The target is an ArsR-family transcriptional regulator from Betaproteobacteria.

Target sequence: MDKLWSDKEIEQTAYRFKAVAHPLRLAIVCLLADGERSVGDICEAVGTTQPNITQHLLVLHNQKLLKSRKEINRVYYAINDRRLTEIIGMLQGIYCA

Starting minibinder sequence: SAALQKLIDIFRDIVKNGKKVDAEIAAEIQEVLAELKEVYTADEVNSVIKEIRDITGDKAAEHLENLQFLLDANGSLTKEEMTAFFANVAAELA

Structure prediction before any mutation:
Amino acid sequence: MDKLWSDKEIEQTAYRFKAVAHPLRLAIVCLLADGERSVGDICEAVGTTQPNITQHLLVLHNQKLLKSRKEINRVYYAINDRRLTEIIGMLQGIYCA
Amino acid sequence: SAALQKLIDIFRDIVKNGKKVDAEIAAEIQEVLAELKEVYTADEVNSVIKEIRDITGDKAAEHLENLQFLLDANGSLTKEEMTAFFANVAAELA
Repeated sequence: MDKLWSDKEIEQTAYRFKAVAHPLRLAIVCLLADGERSVGDICEAVGTTQPNITQHLLVLHNQKLLKSRKEINRVYYAINDRRLTEIIGMLQGIYCA
Repeated sequence: SAALQKLIDIFRDIVKNGKKVDAEIAAEIQEVLAELKEVYTADEVNSVIKEIRDITGDKAAEHLENLQFLLDANGSLTKEEMTAFFANVAAELA
């Protein structure tokens, strides 16, 4: 393994892990592995209030784990990078089976 | 900013006087949230964090942690981020 991480890359990666290291945020990421969902659908699936889910989605979006798109009265979130979807699949296979 | 101070004053009154966020207070909060500007500086956000922590104690601790995370990452916060935070504080006081 010849690739060295810069101090900045380590810090940025650590922030991304911090963003996922919360039960609700991990549940959101797992839910979105199959495709995009509206904030309302995410809120219903995870069983919390809409402002709470929105703040957690903003944390994940801030760290580029999710991407968003807006329609007139709805916001949709999706996994930003396919590699995250693959990592989630591995976690589900090991810990959620 | 004037909207931030209004929100802080509303929450302070609720907690100091043992009130709860009912439908009328919730509507007032929503009107003030619509008045938020698009971007808030770190100084403005740090002031909000300090004031809300003093008002709510541990009741909003997770929401304050999330707001701090966003501030530390970007150095400023958007109207959307501030709105979600204040809506969460209101929900804790309902």

All structures and binding effects described here are computed, and none has been measured.

Q: What does K37G do in a loop of the binder?

A: The candidate ranks about level with the starting design, which remains the parent. Neither lysine nor glycine makes lasting contact with the target here, so removing the side chain costs the interface nothing visible.

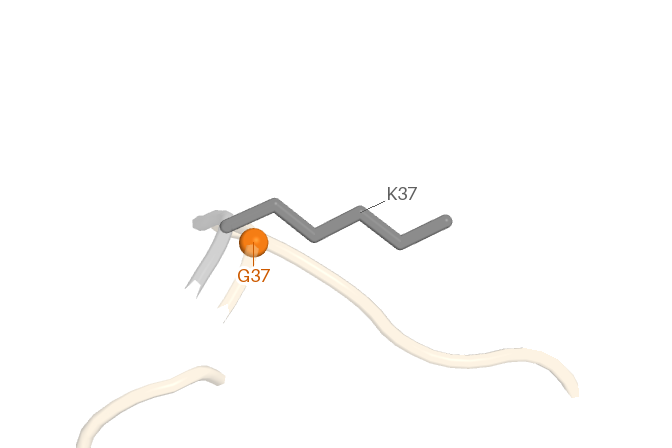
K37G is shown with no target residue near enough to draw; in the close-ups, old side chains are gray, new ones orange and target residues blue. Each close-up shows one of several predicted models, with close polar atoms joined by dashes; some don't hold up in repeat predictions, and the text doesn't count them.

Q: How do L67Y in the binder's helix 4 and A87M in helix 5 fare together?

A: They are predicted to bind much worse and are dropped. In the parent, L67 grazes target Q55 and A87 rests against target P51. The candidate cannot be placed reliably on the target. Both side chains grow, so crowding is plausible, but neither mutation can be singled out.

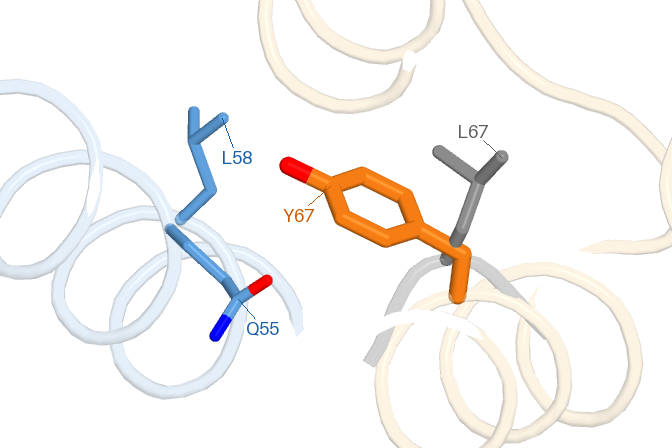
L67Y is shown with target Q55 and L58.

Q: What about N66T with A73Y, both in the binder's helix 4?

A: This pair ranks worse, so the parent stays. Binder N66 hydrogen-bonds to target R25 and Q55 and lies against Q55 and V59, while A73 only brushes target N62 and Q63. Threonine may be too short to replace the amide, or tyrosine too large for its site. The candidate's binding position is uncertain, leaving both ideas open.

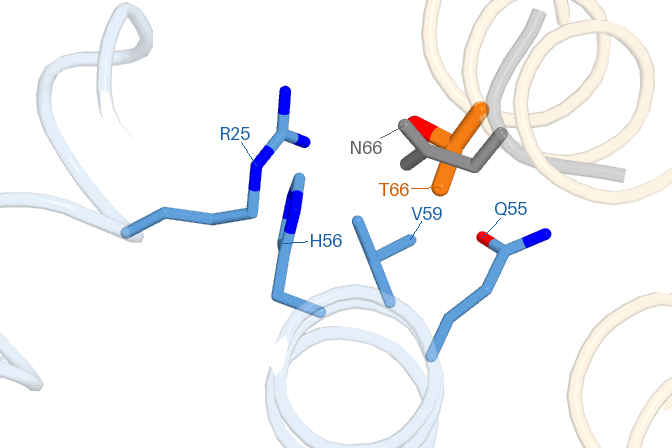
N66T is shown with target R25, Q55, H56 and V59.

Q: What follows from L70M in helix 4 and A84R in helix 5?

A: The combination is computed to be strongly unfavorable and is discarded. Binder L70 sits against target V59 and N62, and A84 against target T54 and Q55. No dependable complex emerges for the candidate. A long, charged arginine may not fit where alanine did, though exchanging branched leucine for flexible methionine could also matter.

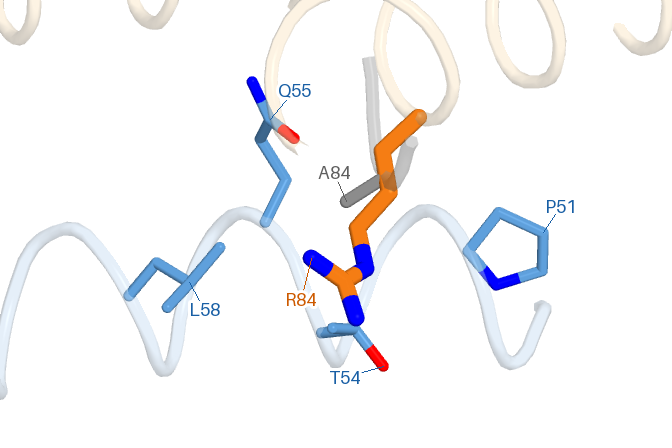
A84R is shown with target P51, T54, Q55 and L58.

Q: How does A91D, near the end of the binder's helix 5, compare?

A: It is expected to enhance affinity, and the candidate becomes the parent. Alanine has no persistent target contact, whereas aspartate just reaches target T49 and P51. A short, charged side chain may suit this edge of the interface, where it could stay hydrated, but such light contact does not fully explain the gain.

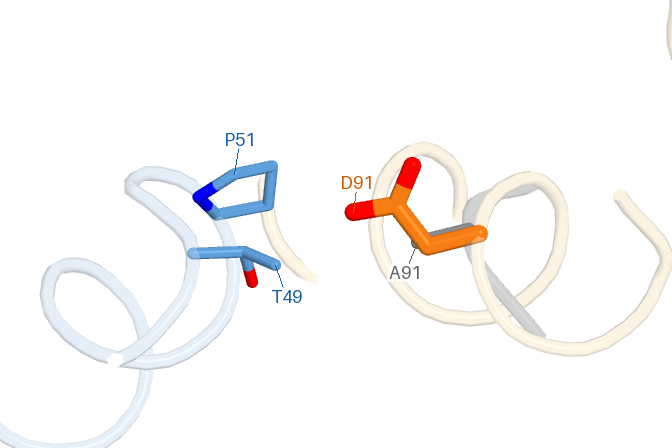
A91D is shown with target T49 and P51.

Q: Suppose the binder now takes N66G and D91N?

A: Predicted binding is far worse, and D91 stays along with N66. Glycine gives up the hydrogen bonds to target R25 and Q55, keeping only faint contact with Q55 and V59. It also tends to destabilize helices. N91 skims target T49 and P51 just as aspartate does. The contacts point toward position 66, although the lost charge at 91 may contribute.

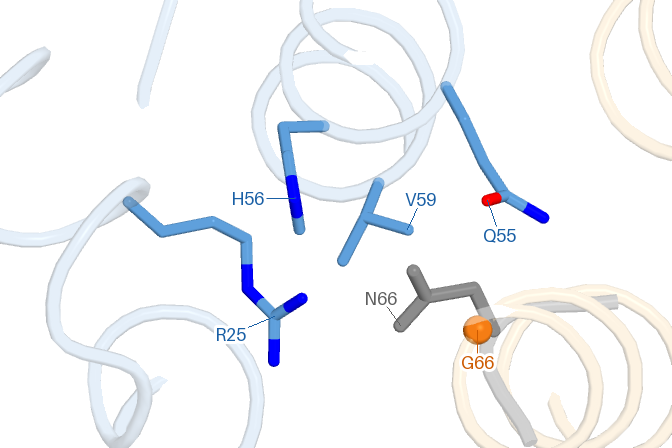
N66G is shown with target R25, Q55, H56 and V59.

Q: What happens when I29V, in the binder's helix 2, accompanies K37G?

A: The candidate ranks better, and both mutations are carried forward. Neither position engages the target before or after, so contacts offer no explanation. K37G alone made little difference in the starting design, which suggests that the smaller valine, or the combination, acts through the binder's own fold.

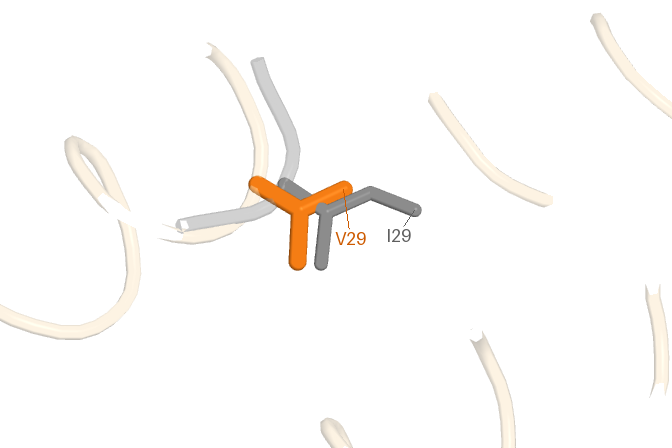
I29V is shown with no target residue close enough to draw.

Q: What do L4P in helix 1 and A84V in helix 5 bring?

A: Together they are predicted to bind better, giving a new parent. Binder V84 keeps alanine's contacts with target T54 and Q55 and also reaches P51, while binder N88 loses its hydrogen bond to target Q55. A compact hydrophobic branch plausibly fills the space beside the proline ring. Position 4 stays clear of the target, but its share in the gain cannot be separated.

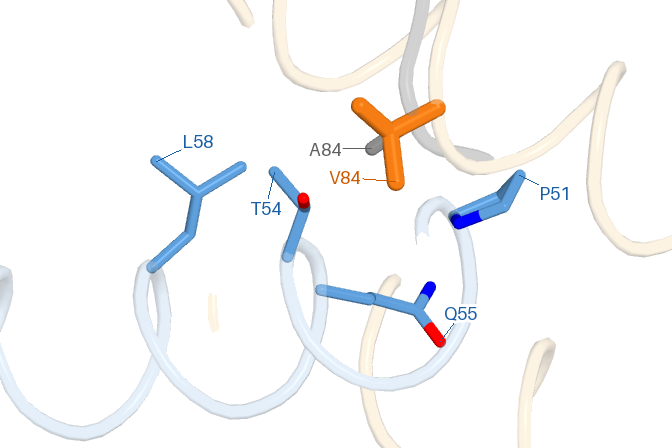
A84V is shown with target P51, T54, Q55 and L58.

Q: What is the effect of F69V in the binder's helix 4?

A: It is expected to reduce affinity sharply and is rejected. The phenylalanine ring spans target Y15, K18, A19, V59 and Q63, whereas valine retains only glancing contact with V59 and Q63. Both residues are hydrophobic, so this patch appears to need the ring's reach and broad surface as well.

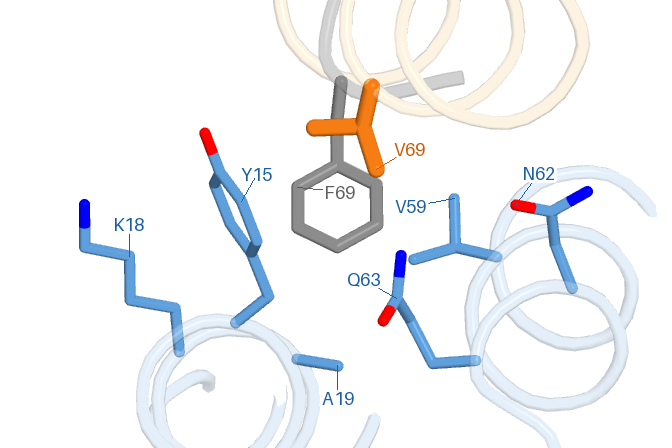
F69V is shown with target Y15, K18, A19, V59, N62 and Q63.

Q: And E80V, in the binder's helix 5?

A: The mutation is computed to be unfavorable, so E80 is kept. Both side chains lie against target L58, and binder V84 gains contact with L58 too. The contacts therefore do not explain the decline. Glutamate may be useful because its carbon chain can meet leucine while its charged tip remains in water.

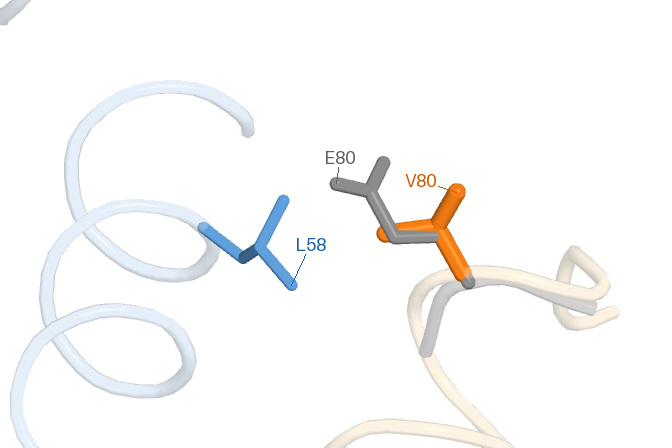
E80V is shown with target L58.

Q: How does the binder respond to L67N with V84D?

A: It ranks far worse, and neither mutation survives. The parent's L67 lightly meets target Q55, and V84 nestles against target P51, T54 and Q55. The candidate has no trustworthy placement. Burying aspartate there would probably cost hydration energy, while asparagine at 67 might weaken the binder's own packing. Either could be responsible.

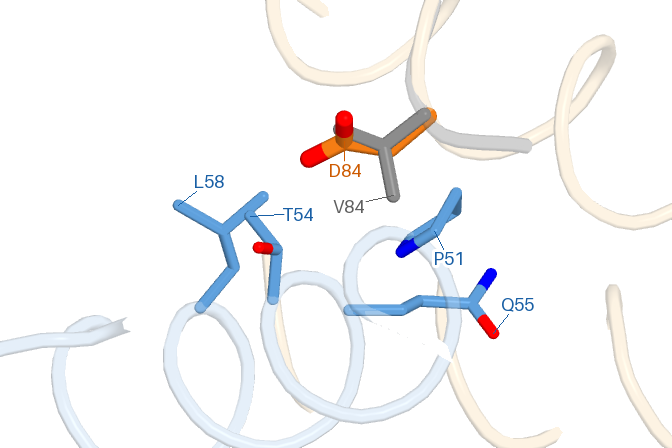
V84D is shown with target P51, T54, Q55 and L58, with the variant overlaid on the parent's pose.

Q: What does L70N do on its own in helix 4?

A: This candidate is predicted to bind much worse, so leucine stays. In this parent, binder L70 covers target L58, V59 and N62. Asparagine keeps V59 and hydrogen-bonds to N62, but leaves L58. Elsewhere, hydrogen bonds form from binder E81 to target N62 and from binder N88 to target Q55. Packing is lost between binder E62 and target H22, and between binder V84 and target P51. The added hydrogen bonds apparently cannot make up for a poorer nonpolar fit.

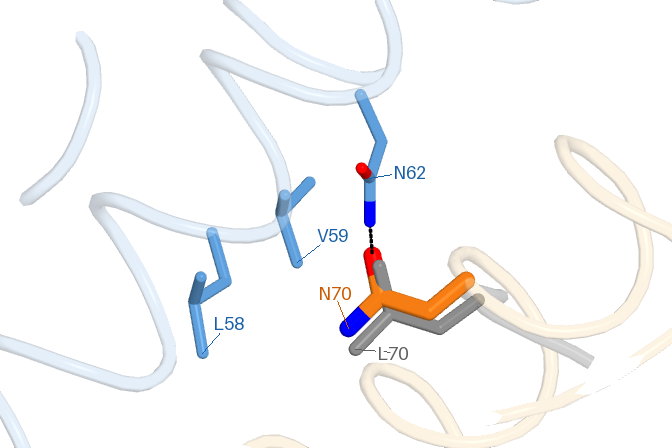
L70N is shown with target L58, V59 and N62.

Q: Where do S47A in helix 3 and A87E in helix 5 leave the design?

A: Its rank is essentially unchanged, and the parent is retained. Binder position 47 is away from the interface, and E87 rests against target P51 as alanine does. Position 87 seems to have room for a longer polar side chain, with no evident benefit in this pairing.

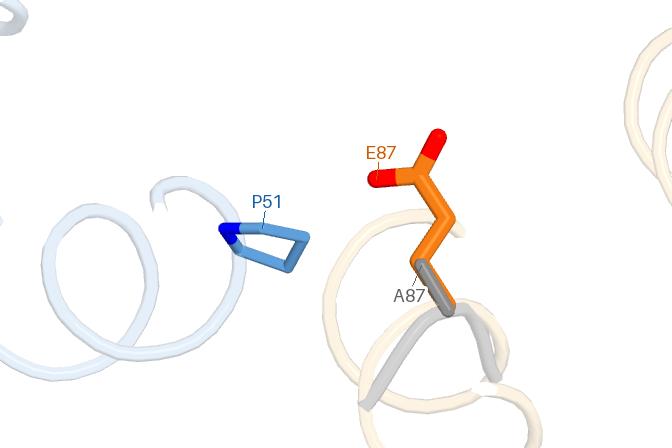
A87E is shown with target P51.

Q: What comes of H63F in the binder's helix 4?

A: The candidate ranks worse and is set aside. In this parent, binder H63 hydrogen-bonds to target Q55 through both its backbone and its side chain. Phenylalanine preserves the backbone bond, but its ring has no nitrogen to make the other. That polar link, rather than aromatic shape alone, is probably what histidine offers.

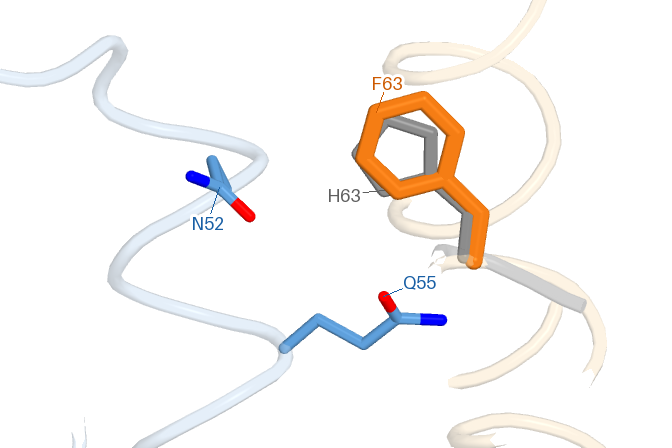
H63F is shown with target N52 and Q55.

Q: How about the neighboring helix 5 mutations E80M and E81D?

A: They are expected to reduce affinity and are not adopted. Binder M80 meets target L58 as glutamate does, and position 81 only grazes L58 either way, so the contacts reveal no cause. The result echoes E80V in removing a charge at 80, but aspartate's weaker preference for helices at 81 could also be involved.

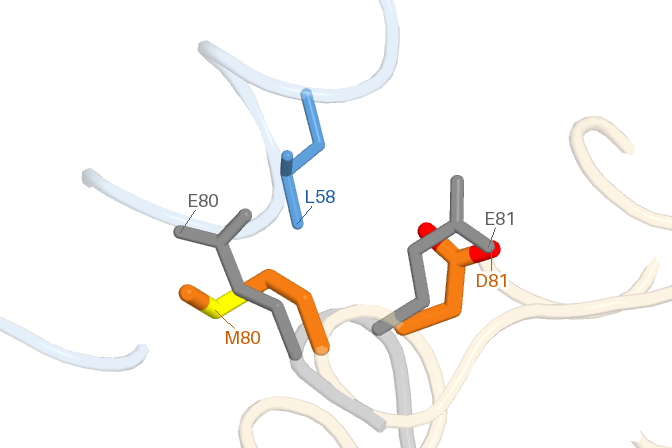
E80M and E81D are shown with target L58.

Q: What if N88S and D91E are made together in helix 5?

A: The pair is computed to be highly unfavorable, and the parent stands. Binder N88 hydrogen-bonds to the backbone of target P51 and N52 and sits against P51. The shorter serine keeps only the bond to P51, while E91 settles against target T49.

The changes spread: binder H63 and V84 gain contact with target N52 and L58, respectively, while binder E62, L70 and V84 lose their respective packing against target H22, L58 and P51. The amide at 88 may hold the binder in register, though the longer acid at 91 could also shift it.

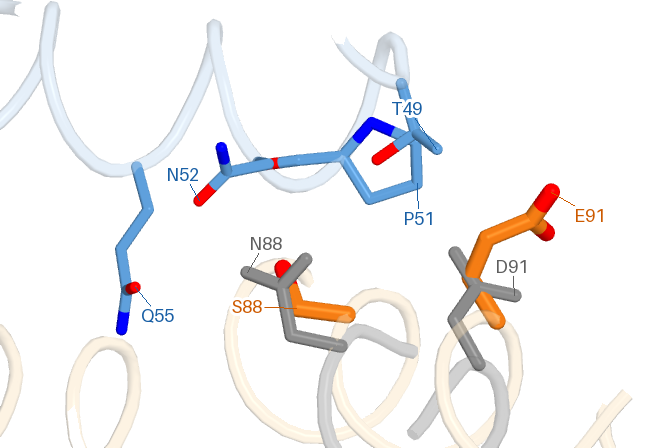
N88S and D91E are shown with target T49, P51, N52 and Q55.

Q: What is the result of L67Y in helix 4 with F85Y in helix 5?

A: Binding is predicted to be far worse, and both mutations are declined. Binder Y67 presses more fully against target Q55 than leucine does, while Y85 loses phenylalanine's light touch on it. Binder E62 loses its hydrogen bond to target H56, H63 its backbone bond to Q55, and N66 its packing against Q55. Extra bulk may disturb this polar network. Both candidates containing L67Y rank far worse, which casts suspicion on it, although it is never tested alone.

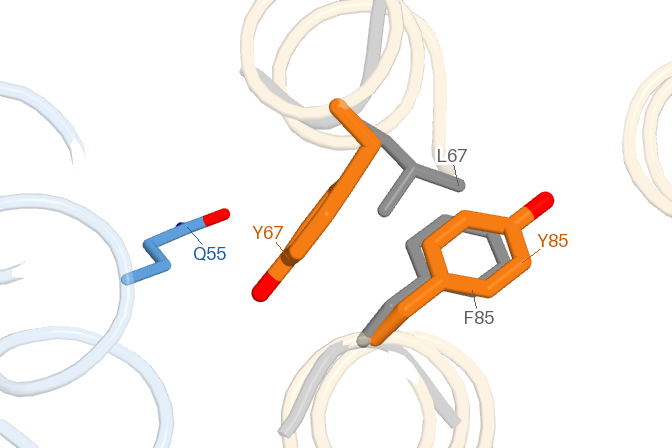
L67Y and F85Y are shown with target Q55.

The best design overall carries L4P, I29V, K37G, A84V and A91D. It ranks far better than the starting design, and its interface is predicted with confidence.

Final sequence: SAAPQKLIDIFRDIVKNGKKVDAEIAAEVQEVLAELGEVYTADEVNSVIKEIRDITGDKAAEHLENLQFLLDANGSLTKEEMTVFFANVADELA

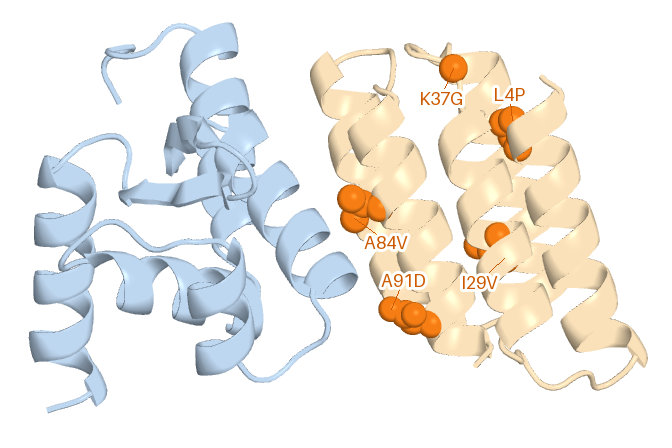
The final complex is shown with the target in pale blue, the binder in pale orange and the side chains that differ from the start as orange spheres.

For this target, the predictions favor an interface carried by binder helices 4 and 5. Its nonpolar part calls for a large ring at binder position 69, against target Y15, K18, A19, V59 and Q63, and leucine at 70, over target L58, V59 and N62. A small hydrophobic residue at 84, valine in the best design, fits beside target P51, T54 and Q55.

The favored polar side chains are binder H63 for target Q55, N66 for target R25 and Q55, and N88 for the backbone of target P51 and N52. Binder E62 bonds to target H22 and H56, and binder N74 to target N62, though neither is tested by mutation. At the edges, the predictions prefer glutamate at 80 and aspartate at 91, and appear to accept alanine or glutamate at 87.

The clearest changes to avoid are shrinking F69, making L70 polar, and replacing H63 or E80 with a hydrophobic residue. Paired mutations also argue, less directly, against shortening N66 or N88, placing a charge at 84, or putting tyrosine at 67. An added hydrogen bond or contact is not expected to help if it disturbs the fit around it.